# Side-chain preferences of a minibinder against D,D-heptose 1,7-bisphosphate phosphatase

A tryptophan in a loop was the most distinctive residue of the site studied on D,D-heptose 1,7-bisphosphate phosphatase. It shared that surface with a phenylalanine, histidines, arginines and several acidic residues. A 65-residue helical minibinder was varied against this site in successive steps.

Target sequence: MGEMQAVFIDRDGTLGGTGHFIHPRDFTLYPRALEAIALLKGSGLRIFAFTNQHRIARGEAAIEEFEEQFRTYGFDQAYICPHSSEAGCACRKPGIGMLLQAAAEHGLDLARCAVIGDVGDTDMIAAHRAGALKILVRTGWGEGSLTEFKHRWPDIEPDYIAAEIWEAARYLINR

Starting binder sequence: QTPNQIMDEIAEILLEIALKLRDKYKKAGDKRKLEIAKKFVHIFRDYLETGRMDYEELEKTLKMV

Backbone model:
């Protein structure tokens, strides 16, 4: 088994919240989310956030508020797409621009990275395109991704399906 | 409060209602109403994620009610 270098973790529906936008000041973590981050860090993994936050382009939140939130959670760095869905940017998931930027900045081989997320048609497609390990959590939109939204990513399967972020972290460190 | 903020707040309320109805009809075994509730969940979730409302799908779904 190749040595895992880093893990990319989505925010909404994966670390906490409901799966749709919640301002950083109102965002509530799932019970063992911080414990999961600590476990991953203790195993030697680099931990990055990667999240689409189109409300930044609408002036409803500042990118710095998300960056501080992730810093407080113990992330090494946050990769945040601030653009509207119509912007045609290179960073918005299911595009892999944020993953490519992290790989360039931190010297990563994306084939030795994992993605943890709840949305099949963004997180899992991005992970698949990048050649990263695909971990889907059932929180947030995860159950919907496996059922009513499966048609939006029909040729892709997760490498592992976790009940929530704690199980995903345990899977990752024990593989 | 901006028009986008008003529309987002409305969509959040409608999504919450759609989710509750989905759970209700799933528990009841009502396949037709469950399908309709799921379509509303899709429409409002996509709006909240992207800021774009799929009016064609919304109209189709309303005709199913």
């Amino acid at each position: 088994m190749g040595e895992m270098q880093a893990v990319f973790i989505d925010r909404d529906g994966t670390l906490g919240g409901t799966g749709h936008f919640i301002h950083p000041r109102d965002f509530t973590l799932y019970p063992r989310a911080l414990e999961a981050i600590a476990l991953l860090k203790g195993s030697g993994l680099r931990i990055f956030a990667f999240t689409n936050q189109h409300r930044i382009a609408r002036g409803e939140a500042a990118i710095e508020e998300f960056e501080e939130q992730f810093r407080t959670y113990g992330f090494d760095q946050a990769y945040i797409c601030p653009h509207s869905s119509e912007a045609g940017c290179a960073c918005r998931k299911p595009g892999i621009g944020m993953l490519l930027q992290a790989a360039a900045e931190h010297g990563l081989d994306l084939a030795r990275c994992a993605v943890i997320g709840d949305v099949g048609d963004t997180d899992m497609i991005a992970a698949h395109r990048a050649g990263a390990l695909k971990i889907l959590v059932r929180t947030g939109w995860g159950e919907g991704s496996l059922t009513e939204f499966k048609h939006r990513w029909p040729d892709i399967e997760p490498d592992y399906i976790a009940a929530e972020i704690w199980e995903a972290a345990r899977y990752l460190i024990n593989r | 409060q901006t028009p986008n903020q008003i529309m987002d707040e409305i969509a959040e309320i409608l999504l919450e209602i759609a989710l509750k109805l989905r759970d209700k009809y799933k528990k009841a075994g009502d396949k037709r109403k469950l399908e309709i509730a799921k379509k509303f969940v899709h429409i409002f979730r996509d709006y909240l994620e992207t800021g774009r409302m799929d009016y064609e799908e919304l109209e189709k779904t309303l005709k199913m009610v």

Every structure and every effect on binding described here was computed, and none was measured. Each step was applied to the incumbent, meaning the best design up to that point, and was judged against it.

In the starting model, the binder's first helix placed D8 in salt bridges with target R55 and R58, E12 against target H20 and R55, L15 on target W141, and R22 in a salt bridge with target E148. The second helix and the loop after it, from V41 to R52, ran from the target's aromatic patch of W141 and F149, past its H20, to its S85 and E86.

## The second helix at the aromatic patch

Step 1, R45Q, gave a poorer predicted binder, and the starting design remained the incumbent. Binder R45, in the second helix, had rested on target W141 and F149 and formed a salt bridge with target D121, although it also lay near the like charge of target R152. The glutamine variant could not be placed reliably on the target, so its contacts were unknown. Glutamine is shorter and uncharged, which suggested that reach, charge or both mattered here.

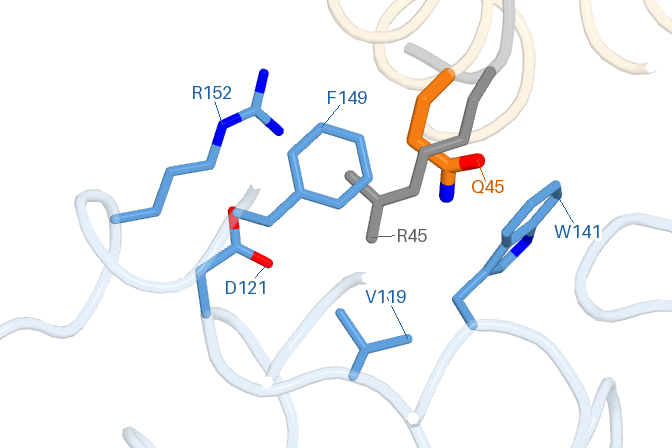
Binder change R45Q beside target D121, W141, F149 and R152, with the old side chain in gray, the new one in orange and target residues in blue. Only one of the repeated predictions is pictured each time, with dashes for its possible hydrogen bonds; the description keeps to bonds found in a majority of the models.

Step 2, H42N, left predicted binding about the same and was not retained. Binder H42, about one helical turn before position 45, had lain against target E148 and F149. Asparagine kept the F149 contact, left E148 and formed a hydrogen bond to target R152, while binder V41 lost its contact with target W141. The polar gain may have roughly offset the lost packing.

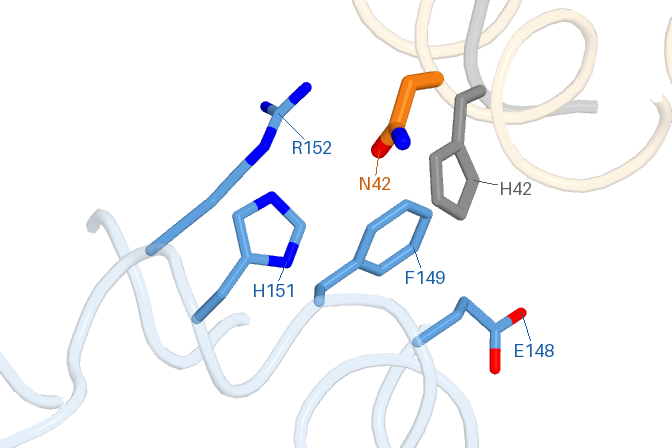
Binder change H42N with target E148, F149, H151 and R152.

With R45K, step 3 produced a better predicted binder, which became the incumbent. Lysine stayed against target W141 and F149 and remained near target R152, but it did not form the salt bridge with target D121. That bridge was therefore dispensable in the model. Like arginine, lysine carries a positive charge on a long chain, a combination suited to aromatic faces, but the contacts did not show why it was the preferred residue.

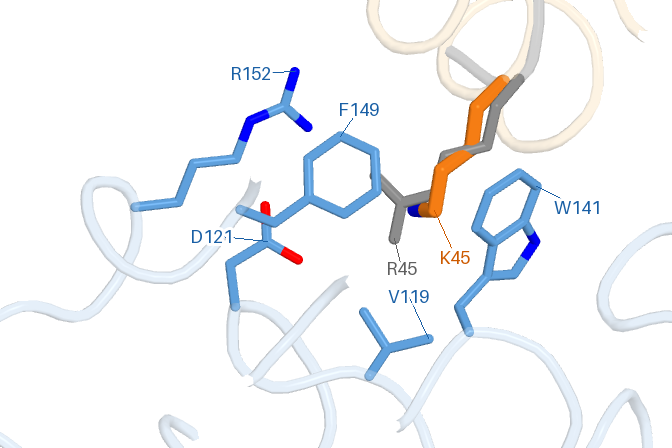
Binder change R45K among target V119, D121, W141, F149 and R152.

## The loop after the second helix

Step 4 introduced G51T, and the result was a far poorer predicted binder that was discarded. Binder G51 had formed a backbone hydrogen bond with target H54. No dependable arrangement of the complex emerged for the threonine variant. Glycine can adopt backbone angles that are unfavorable for a β-branched residue, so threonine may have distorted the turn out of the helix or crowded the target surface.

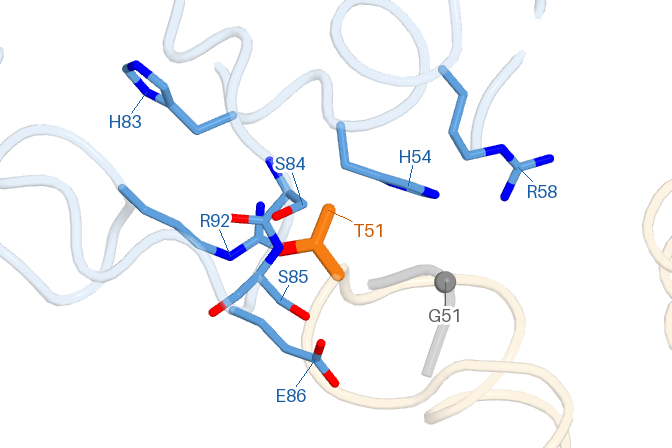
Binder change G51T, with the variant laid onto the earlier design's pose, near target H54, S85, E86 and R92.

## The edges of the site at target F149 and E86

Step 5 combined H42W with R52H and yielded a comparable predicted binder, so neither change was carried forward. Tryptophan at binder position 42 contacted target F149 and H151 in place of E148 and F149. In the binder's loop, histidine replaced the packing and salt bridge between R52 and target E86 with a hydrogen bond. Binder E49 also gained a hydrogen bond to target W141. The changes could each have been neutral or could have cancelled one another.

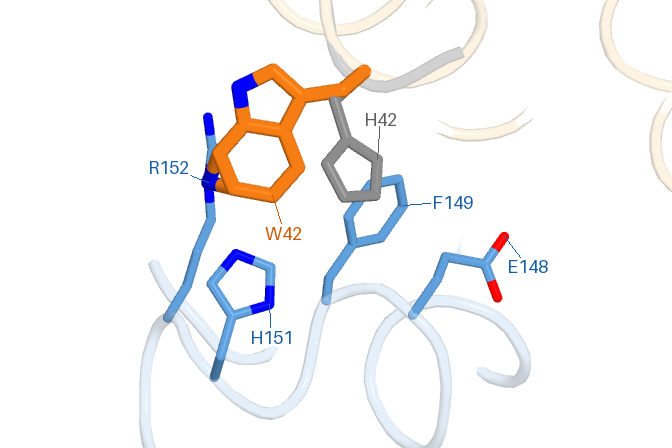
Binder change H42W alongside target E148, F149, H151 and R152.

In step 6, H42A made the design a far better predicted binder, and it joined R45K in the incumbent. Alanine kept the contact with target F149 and no longer reached target E148. Leaving E148 could not by itself explain the gain, because the asparagine and tryptophan variants had also done so without benefit. A methyl group may simply have fitted against F149 more easily than the larger side chains, and alanine's strong preference for helices may have steadied this segment.

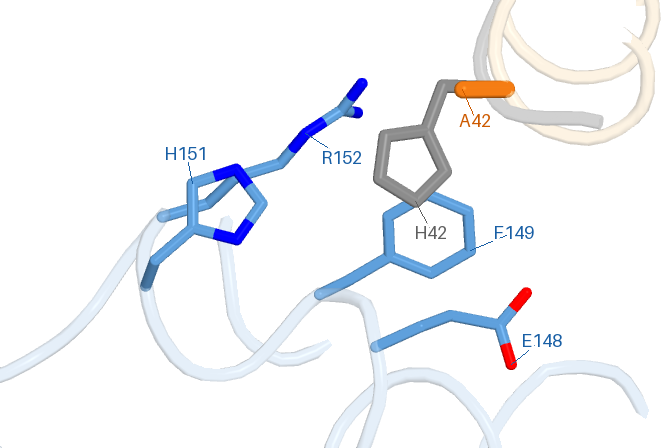
Binder change H42A next to target E148, F149, H151 and R152.

## The second helix between target W141 and H20

Step 7 paired K45Q with E49T and gave a far poorer predicted binder, leaving the incumbent in place. Binder Q45 touched target W141 and formed a hydrogen bond with it, but lost the contact with target F149. Binder T49 preserved the backbone hydrogen bonds to target H54 and R92 and added contact with target H20. Elsewhere, the salt bridge between binder R52 and target E86 disappeared. This step alone could not assign the loss to either change.

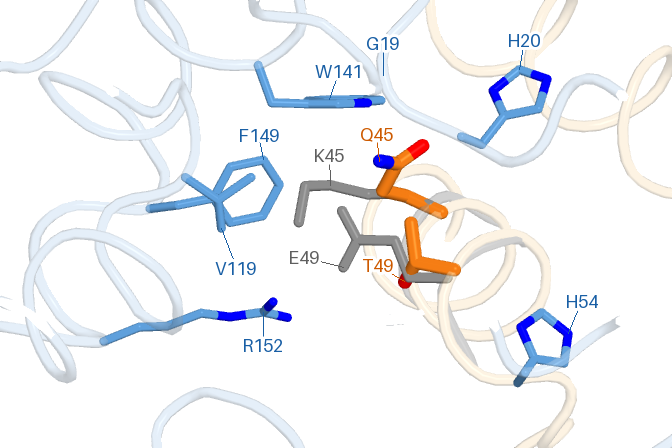
Binder changes K45Q and E49T with target H20, H54, W141, F149 and R152.

K45Q by itself, in step 8, was also a far poorer predicted binder and was rejected. Glutamine still met target W141 but no longer reached target F149, and removing the positive charge near target R152 did not make up for the loss. K45Q was thus sufficient to account for the drop in step 7, although the effect of E49T remained unknown. Together with step 1, this pointed to a need for a long cationic side chain at binder position 45.

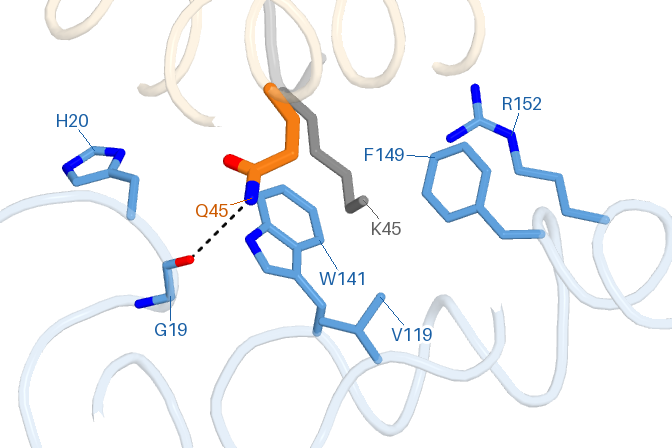
Binder change K45Q near target V119, W141, F149 and R152.

Step 9, E49L, resulted in a better predicted binder and was carried forward. Binder E49, late in the second helix, had engaged target H54 and R92 through backbone hydrogen bonds, which do not require a glutamate side chain. Leucine retained those bonds and also settled against target H20, while binder T50 lost some packing with target S85. The likely benefit was nonpolar contact with the histidine ring from a position that had previously held a charge.

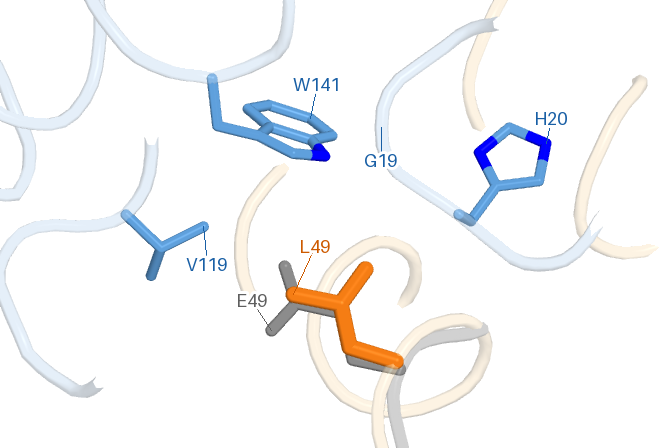
Binder change E49L beside target G19, H20, V119 and W141.

Step 10 made the change K45V, which gave a far poorer predicted binder and was not kept. Valine still touched target W141 and F149, but neighboring binder V41 lost its contact with W141. Contact with the aromatic rings was evidently not enough. Valine lacks the length and positive charge common to lysine and arginine, and its β-branching is less suited to a helix, any of which could have contributed.

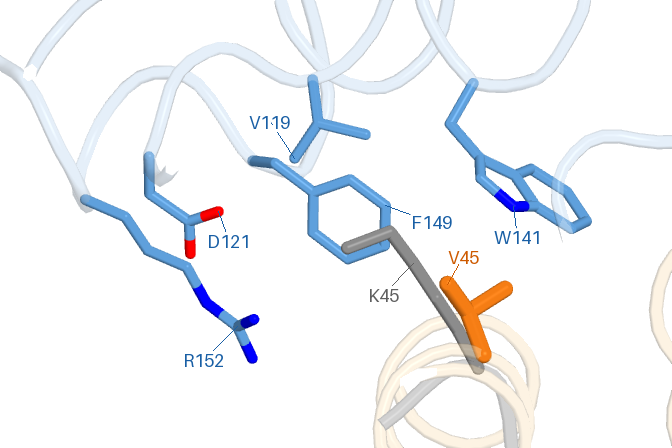
Binder change K45V among target V119, D121, W141, F149 and R152.

## The binder loop at target E86

After R52K in step 11, the design was neither a better nor a poorer predicted binder, and the incumbent stood. Lysine in the binder's loop remained against target E86 but lacked the salt bridge that arginine had formed. As the histidine in step 5 had also suggested, this ion pair appeared to contribute little. Salt bridges exposed to water often add little net stability.

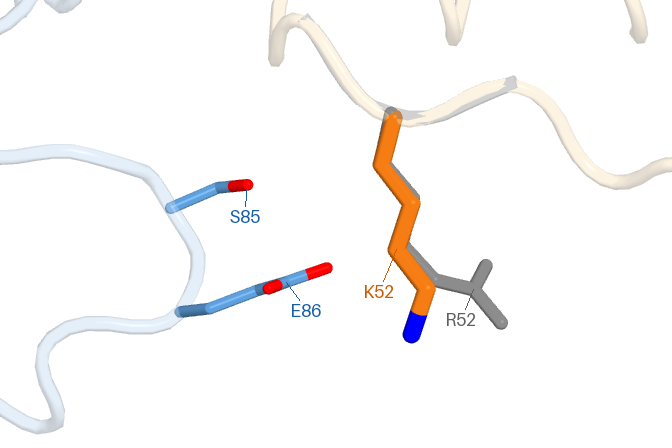
Binder change R52K with target S85 and E86.

## Helix contacts with target W141, H20 and R152

Step 12, L15N, produced a poorer predicted binder, so leucine was retained. Binder L15 reached from the first helix to target W141, and asparagine still contacted that residue. The difference probably lay in the kind of contact. Leucine offers a nonpolar surface to the indole ring, whereas asparagine brings an amide that is costly to remove from water and is less favorable in a helix.

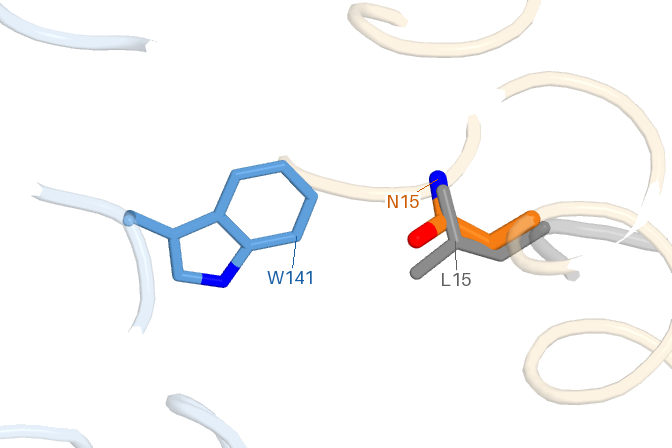
Binder change L15N beside target W141.

The L48T variant of step 13 was a far poorer predicted binder and was set aside. Threonine, like the leucine it replaced in the second helix, touched target H20. However, binder L49 lost its own contact with H20, and binder L19 gained one with target W141. These shifts suggested that the shorter, more polar side chain altered how the helices sat on the target and left H20 less well covered.

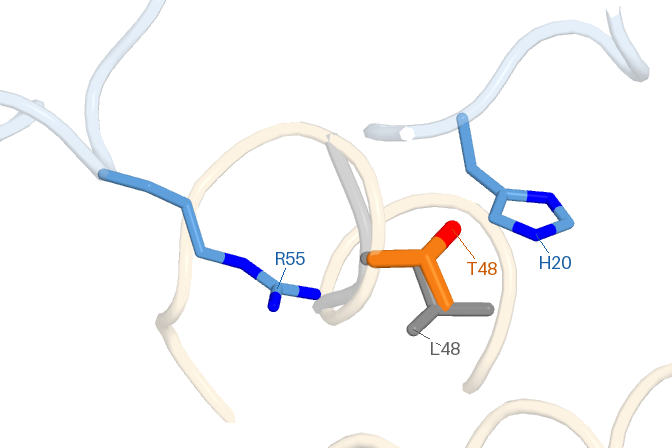
Binder change L48T near target H20 and R55.

Step 14, D46S, led to a far poorer predicted binder, and the incumbent was unchanged. Binder D46, in the second helix, had formed a salt bridge with target R152, which serine reduced to a hydrogen bond. Unlike the ion pair at binder position 52, this one appeared important. One possible reason was that the aspartate also offset the repulsion between target R152 and the adjacent binder K45.

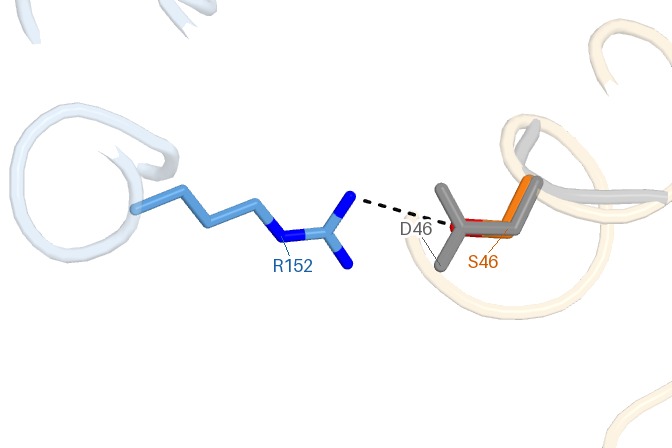
Binder change D46S with target R152.

With L49M, step 15 gave an essentially equivalent predicted binder, and leucine stayed. Methionine reproduced both the contact with target H20 and the backbone hydrogen bonds to target H54 and R92. Binder position 49 therefore seemed to favor a sizeable nonpolar side chain without demanding one exact shape.

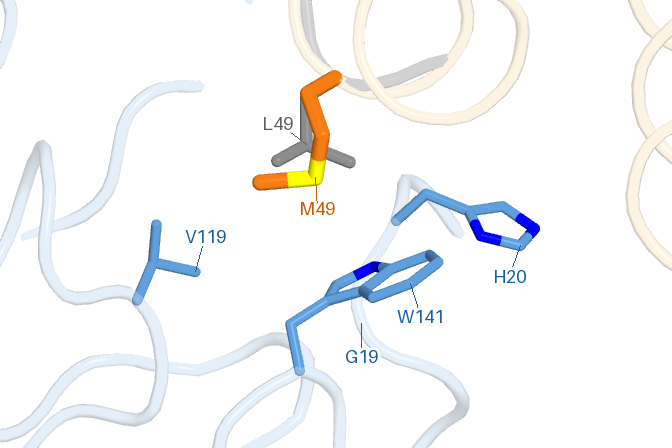
Binder change L49M alongside target G19, H20, V119 and W141.

## The acidic rim at target E148 and E86

Step 16 combined K38I with R52K, giving a better predicted binder that replaced the incumbent. Binder K38, in the second helix, had only grazed target E148, whereas isoleucine packed against it. Binder V41 also gained contact with target F149. In the loop, binder K52 gave up the salt bridge with target E86 and made only marginal contact with target S85 and E86.

Because R52K alone had been neutral on the same incumbent in step 11, K38I was the probable source of the gain, although it was never tested separately. Isoleucine may have covered the aliphatic part of target E148 and helped seat the helix on the aromatic patch.

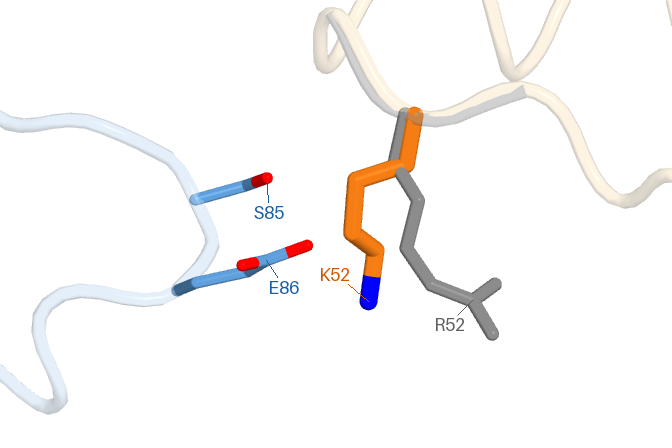
Binder change R52K next to target S85 and E86.

## The interface as a whole

The best design was the product of step 16. It carried K38I, H42A, R45K, E49L and R52K, was a far better predicted binder than the start, and had a confidently modelled interface.

Final binder sequence: QTPNQIMDEIAEILLEIALKLRDKYKKAGDKRKLEIAIKFVAIFKDYLLTGKMDYEELEKTLKMV

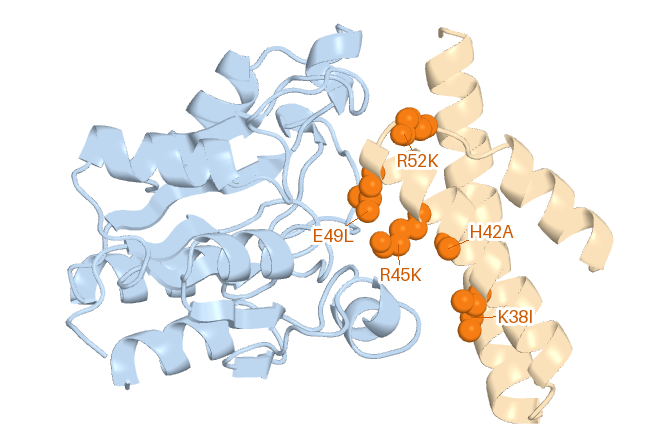
The whole final complex, with the target in pale blue, the binder in pale orange and the side chains that differ from the start as orange spheres.

The predictions favored a binder that covered target W141 and F149 with nonpolar side chains and a long cationic one. On the binder, this meant leucine at 15, a small alanine at 42 and lysine at 45, with aspartate at 46 to pair with target R152. Isoleucine at binder position 38 probably helped at the edge of this patch. Target H20 was best served by leucine at binder position 48 and leucine or methionine at 49. Binder residues 49 to 51 supplied backbone hydrogen bonds to target H54, S85 and R92, with glycine preferred at 51.

Binder position 52 was tolerant of the changes tried. Binder N4, D8, E12, R22 and V41 also contacted the target in the final model, but they, like T50, were never varied, so their preferences remained untested.

The predictions argued against shorter, uncharged side chains at binder position 45, small polar replacements for the leucines at 15 and 48, loss of the negative charge at 46, and threonine in place of the glycine at 51. Several of these variants kept their target partners and were still poorer predicted binders, so the predictions favored suitable side-chain chemistry at each contact over contact alone.